The surface that this nanobody (VHH) covers on Putative Immunity protein 63, from Marinoscillum, is largely helical, with strands and loops making up the rest. It presents aromatic side chains alongside polar and charged ones.

Target sequence: MTIEEVQNEMRRMAQLIGAKSDQLPTVCRLQGGGRPNINISDDGLLSYEAYERGLQVFCYTFTDLEELMYHTFQHVVPAMASAHAMEMDPSGQDFHKHFLIKKIELMSRIKPEWGQRVEDEYNQAPY

Starting nanobody sequence: DVQLQESGGGLVQAGGSLRLSCAASGSIRYFNYMGWWRQAPGKEREFVARISNKGTTKLADSVKGRFTISIDSAENTLALQMNRLKPEDTAVYYCFAVATNLYWGQGTQVTVSS

Folding the sequences together gives this model.
Amino acid sequence: MTIEEVQNEMRRMAQLIGAKSDQLPTVCRLQGGGRPNINISDDGLLSYEAYERGLQVFCYTFTDLEELMYHTFQHVVPAMASAHAMEMDPSGQDFHKHFLIKKIELMSRIKPEWGQRVEDEYNQAPY
Amino acid sequence: DVQLQESGGGLVQAGGSLRLSCAASGSIRYFNYMGWWRQAPGKEREFVARISNKGTTKLADSVKGRFTISIDSAENTLALQMNRLKPEDTAVYYCFAVATNLYWGQGTQVTVSS
Repeated sequence: MTIEEVQNEMRRMAQLIGAKSDQLPTVCRLQGGGRPNINISDDGLLSYEAYERGLQVFCYTFTDLEELMYHTFQHVVPAMASAHAMEMDPSGQDFHKHFLIKKIELMSRIKPEWGQRVEDEYNQAPY
Repeated sequence: DVQLQESGGGLVQAGGSLRLSCAASGSIRYFNYMGWWRQAPGKEREFVARISNKGTTKLADSVKGRFTISIDSAENTLALQMNRLKPEDTAVYYCFAVATNLYWGQGTQVTVSS
């Protein structure tokens, strides 16, 4: 798994939902400041990580690119879905409905199976 | 996964005040929004207030001027200051957060006696 393979797949998926490059993690280019970074270890282990002031904020590991990409977009999509929900529901009463619907829709644009996966995860642990 | 825990509920006379708190298991600066909903017996859950990670607030019309929502970044908590409480404010109050998903607390009972 190369840096270019990860970057190309992530950019392809980002284009499907209209996500901009500053909404995505860096790839093997840790910047700190809490900005997520994807790392590829020498033995091919993938991680989704963030550091702030030299301290690890989080680190999730993956052996599969699809799972890494799913996790990545589960962190990208909520900001987009919440902005949409704010626009569609100025009262606030229906925010959660609009958020969930939009989150599922955006994930489905990337892969239909990912939209279903999001909906299934919601049904198992509903808010 | 985000876990939310409310505190500060209780019994108060009309006209009184309560302050609710919600502790979060993750750093709240990474949430898009946090807020409060409430549910009175026999009614649907009702939006009360929300605050963004940049401090922008929205309150329901029924609580404007009486309730204030705030974040304490040092304590990693969300707060709801409720003043001039009325019997119709009686409800279970739920903390919520918007991050990768929507997360809810277990709720805390607020009872306003006349």

All structures and binding effects described here are predictions, and none has been measured. Numbering is sequential along each chain and follows no antibody scheme. Each variant is built from, and compared with, the template: the best design so far, initially the starting nanobody.

What happens with Y33->R, in the binder's CDR1?

Result: The variant scores far below the template. Y33 rests against the target's helical S82 and M86, whereas with arginine no reliable complex is predicted. A long, charged side chain probably suits this uncharged patch poorly.

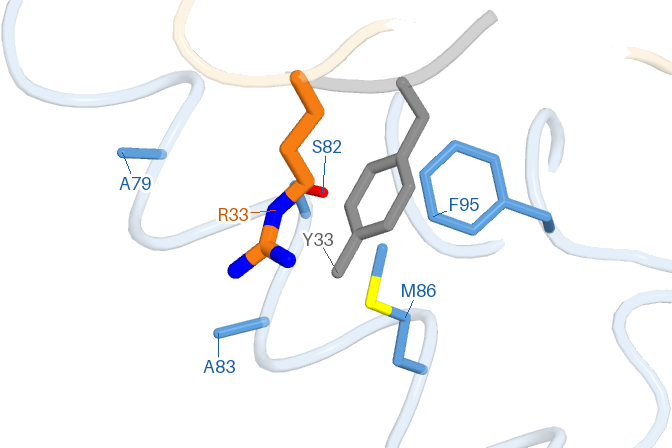
Y33->R near target S82, M86 and F95, with the old side chain gray, the new one orange and target residues blue. The close-ups each come from a single predicted structure, whose polar contacts are dashed; the text counts only contacts that most of the models share.

How does N101->L/L102->I, in CDR3, fare?

Result: It is far inferior by the score. Binder N101 hydrogen-bonds to target K103, and L102 lies against target H96, F99 and Y127. The variant has no dependable placement. Leucine's side chain cannot make that hydrogen bond and isoleucine branches closer to the backbone, so either substitution could be responsible.

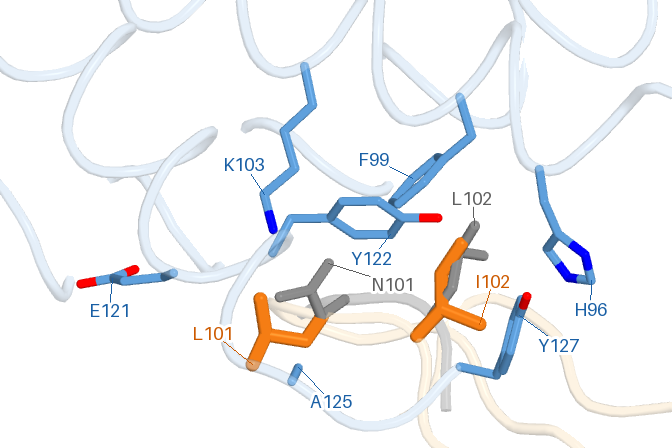
N101->L/L102->I beside target H96, F99, K103 and Y127.

What follows from Y30->D/F96->Y, in CDR1 and CDR3?

Result: The pair scores far below the template. Binder Y30 contacts target V57, while binder F96 only grazes target H96, and the new contacts are too uncertain to read. A carboxylate beside valine may be unfavorable, but neither substitution is tested alone.

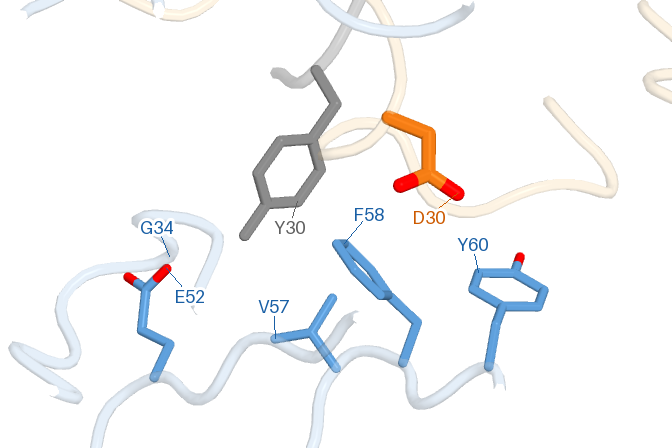
Y30->D near target G34, E52, V57 and F58.

How does V98->M, in CDR3, compare?

Result: Methionine is inferior by the score. Both side chains meet the target's F95 and F99, so the contacts do not explain the drop. Compact valine may fit these rings better than a longer, more flexible chain.

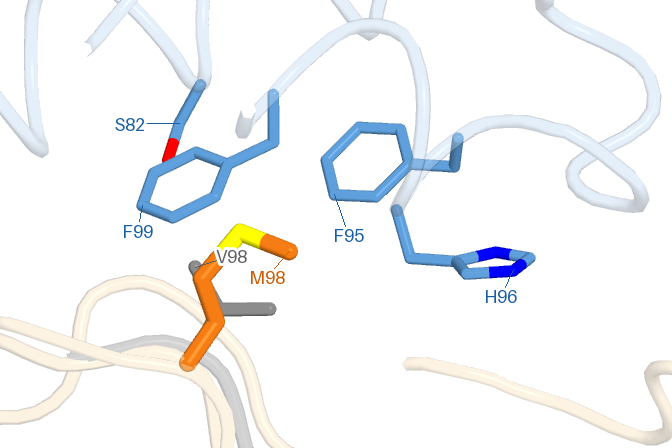
V98->M beside target F95 and F99.

What does L102->F do in the same loop?

Result: This variant scores above the template and replaces it. Phenylalanine keeps leucine's contacts with target H96, F99 and Y127 and also reaches F95. A flat, hydrophobic ring seems to fill this aromatic patch more completely.

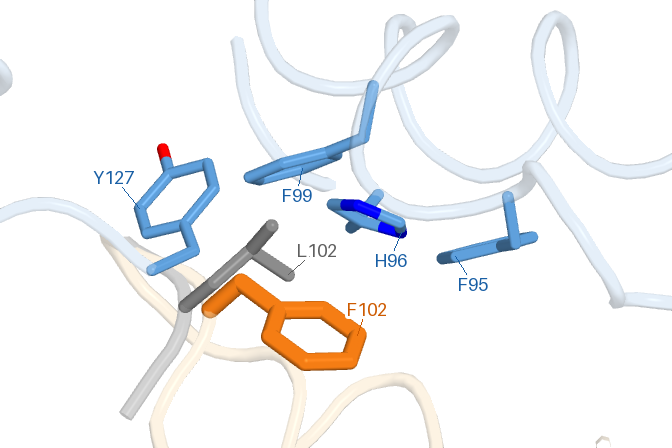
L102->F among target F95, H96, F99 and Y127.

With F102 carried forward, how does N101->H fare next door?

Result: By the score, it is far inferior. Asparagine supplies a hydrogen bond to target K103, but with histidine the binder cannot be placed reliably. Histidine can also form hydrogen bonds, so the small amide's size and geometry may matter as well as its polarity.

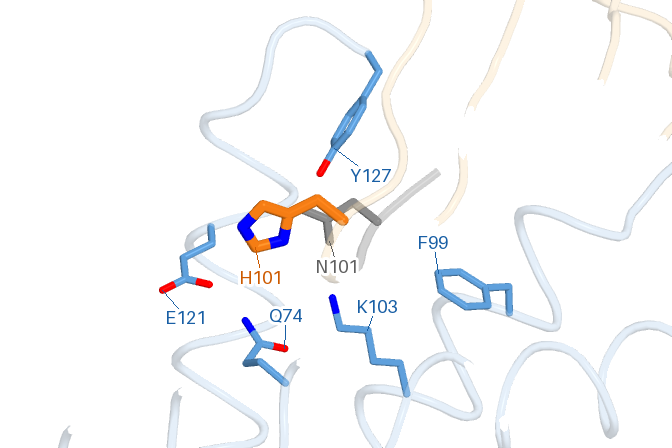
N101->H near target F99, K103 and Y127.

What is the effect of F102->N?

Result: Asparagine scores far below phenylalanine. The ring it replaces touches target F95, H96, F99 and Y127, and no convincing complex emerges for the variant. A small polar group presumably covers those aromatic side chains poorly.

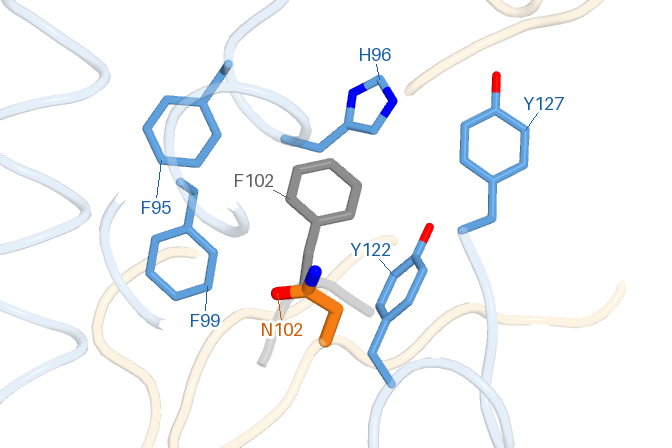
F102->N among target F95, H96, F99 and Y127.

Where does R29->F/A99->N, in CDR1 and CDR3, stand?

Result: It is far inferior to the template by the score. Binder R29 forms a salt bridge with target E52, and A99 brushes target P78 and F99. The variant's arrangement is uncertain. Losing the charge or bringing an amide near nonpolar residues could each contribute.

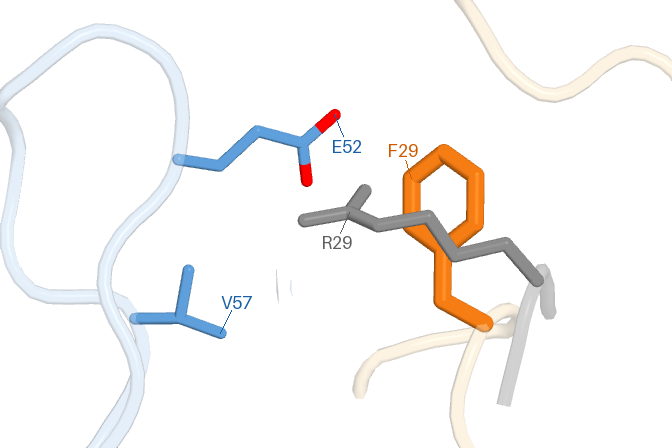
R29->F beside target E52 and V57.

What about R29->Y/R50->Y, in CDR1 and CDR2?

Result: The variant scores about level with the template, which stays. Y29 gives up the salt bridge to target E52 and finds no lasting partner. Y50 keeps arginine's contact with target M86 but not its hydrogen bond to the P90 backbone. Binder Y33 and W37 also lose touch with target F95 and H96, respectively. The salt bridge appears dispensable here, so its loss alone is a doubtful explanation for the previous variant.

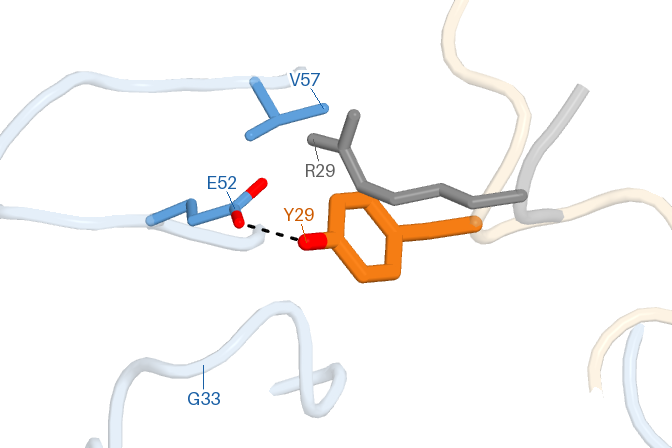
R29->Y near target G33, E52 and V57.

How does Y33->N/K58->L, also in CDR1 and CDR2, compare?

Result: It is far superior by the score, and both substitutions join F102 in the template. Where Y33 leans on target S82, M86 and F95, N33 hydrogen-bonds to S82. Binder K58 only skims target P90, and L58 likewise skims P90, S91 and G92. Elsewhere, binder N32, F47 and S52 gain contacts with target S82, Q93 and M86, respectively. A short, neutral amide may let the surfaces settle together as neither tyrosine nor arginine does, although the credit cannot be divided between the two substitutions.

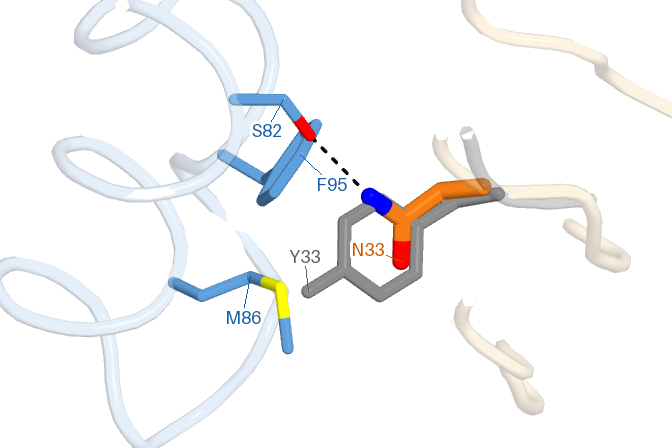
Y33->N beside target S82, M86 and F95.

On this template, what does A99->L do in CDR3?

Result: The score is essentially unchanged, and alanine stays. Leucine, like alanine, makes only glancing contact with target P78 and F99, so its extra bulk apparently finds little use. Binder T100 gains contact with target H75, while N101 loses contact with target Y127.

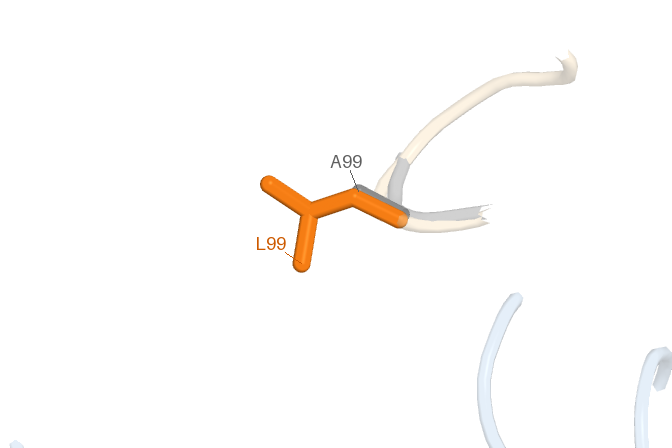
A99->L, with no target residue close enough to be drawn.

What comes of Y30->S/V98->Q, in CDR1 and CDR3?

Result: This variant scores below the template. Y30 hydrogen-bonds to the backbone of target G34 and lies against G34, V57 and F58, whereas serine holds no stable contact. Q98 keeps target F99 but loses F95. Binder R29 also loses its hydrogen bond to the target's G33 backbone, and N32 and N33 lose their interactions with target S82. Both substitutions trade nonpolar surface for polarity, a plausible cost at either site.

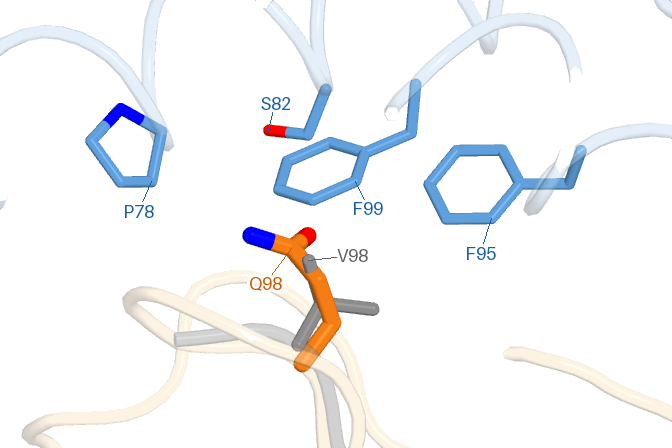
V98->Q near target P78, S82, F95 and F99.

How does N101->T/F102->W, in CDR3, perform?

Result: The pair is inferior by the score. N101 hydrogen-bonds to target K103 and touches Y127, while threonine merely brushes target F99, K103 and Y122. W102 keeps phenylalanine's contacts with target F95 and H96 but loses Y127. Target F95 gains binder N33 as a neighbor and loses V98, and binder T100 picks up target H75. This variant alone cannot separate the two effects.

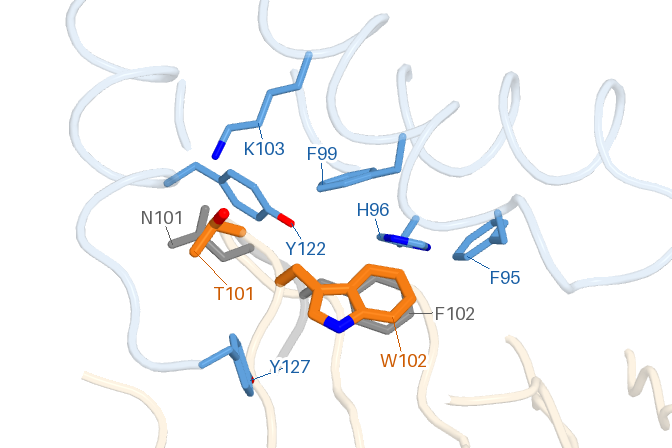
N101->T/F102->W among target F95, H96, K103 and Y127.

And what does F102->W do alone?

Result: It too scores below the template. Tryptophan again touches target F95 and H96 without Y127. Despite some new contacts elsewhere, binder W37, V98 and N101 lose target H96, F95 and Y127, respectively. The double ring is probably too large for a site that phenylalanine fills better than leucine.

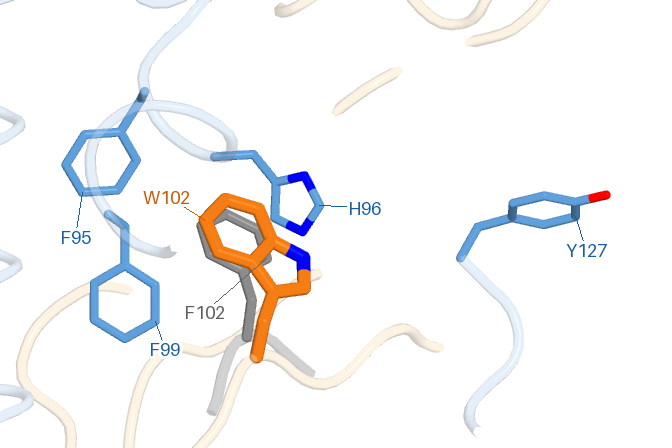
F102->W among target F95, H96, F99 and Y127.

What happens with L58->E/V98->M, in CDR2 and CDR3?

Result: By the score, the variant is far inferior. The binder shifts on the target. E58 meets target M86, where leucine skims the P90 to G92 loop, and M98 keeps target F99 but exchanges F95 for P78 and S82. Binder Y30 loses its G34 hydrogen bond and V57 contact, engaging target Y60 and H71 instead. Methionine's earlier result suggests that it contributes, but the template differs and glutamate's share is unknown.

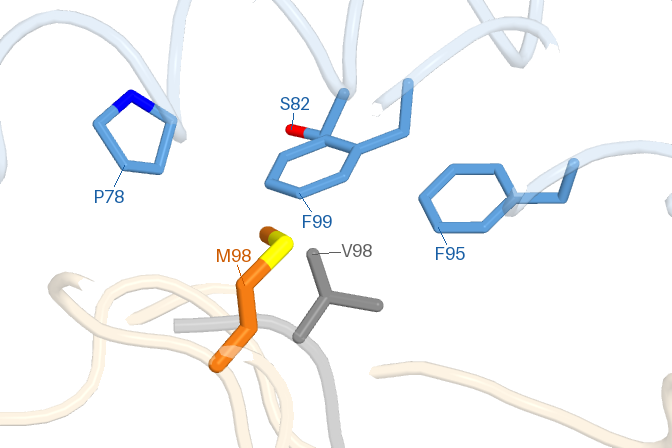
V98->M near target P78, S82, F95 and F99.

How does T56->E, in CDR2, fare?

Result: It scores about the same as the template and is not carried forward. Threonine has no persistent partner, while glutamate reaches target M86. Methionine offers no complementary charge, which may be why the added contact brings no evident gain.

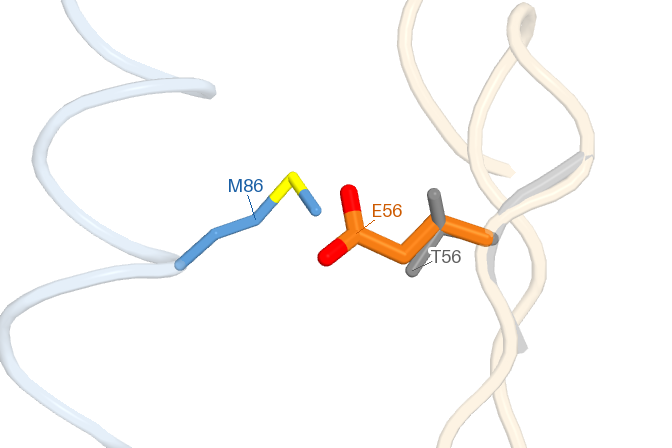
T56->E beside target M86.

The best design overall carries Y33->N/K58->L/L102->F. It scores far above the starting nanobody, and its interface is predicted with confidence.

Final nanobody sequence: DVQLQESGGGLVQAGGSLRLSCAASGSIRYFNNMGWWRQAPGKEREFVARISNKGTTLLADSVKGRFTISIDSAENTLALQMNRLKPEDTAVYYCFAVATNFYWGQGTQVTVSS

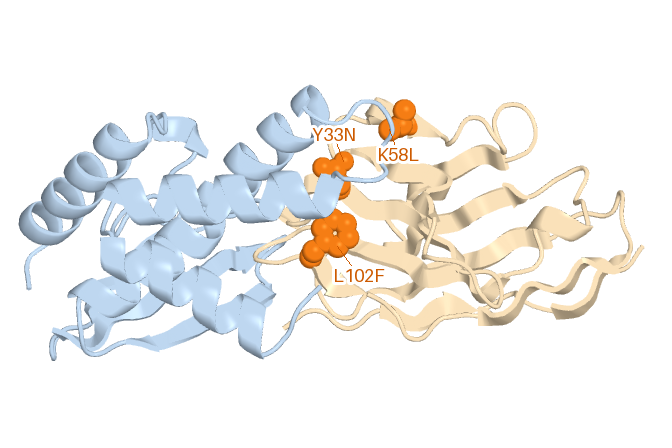
The final complex, with the target pale blue, the binder pale orange and the side chains that differ from the start as orange spheres.

Against this target, the predictions favor hydrophobic CDR3 side chains of closely matched size: valine at 98 against target F95 and F99, and phenylalanine at 102 against target F95, H96 and Y127. They also favor small amides, with binder N101 hydrogen-bonding to target K103 and N33, tested only together with L58, to target S82. In the best design, binder Y30 lays its ring against target G34, V57 and F58, T100 engages target Q74 and K103, and the framework's W37, R45 and F47 gather around target Q93.

Binder positions 56 and 99 tolerate glutamate and leucine, respectively, and 29 and 50 jointly tolerate tyrosine, all without predicted gain. The predictions disfavor arginine at 33, methionine at 98, histidine at 101, and either asparagine or tryptophan at 102. With less certainty, because the evidence comes from paired substitutions, they also argue against small polar residues at 30, glutamine at 98, and leucine or threonine at 101.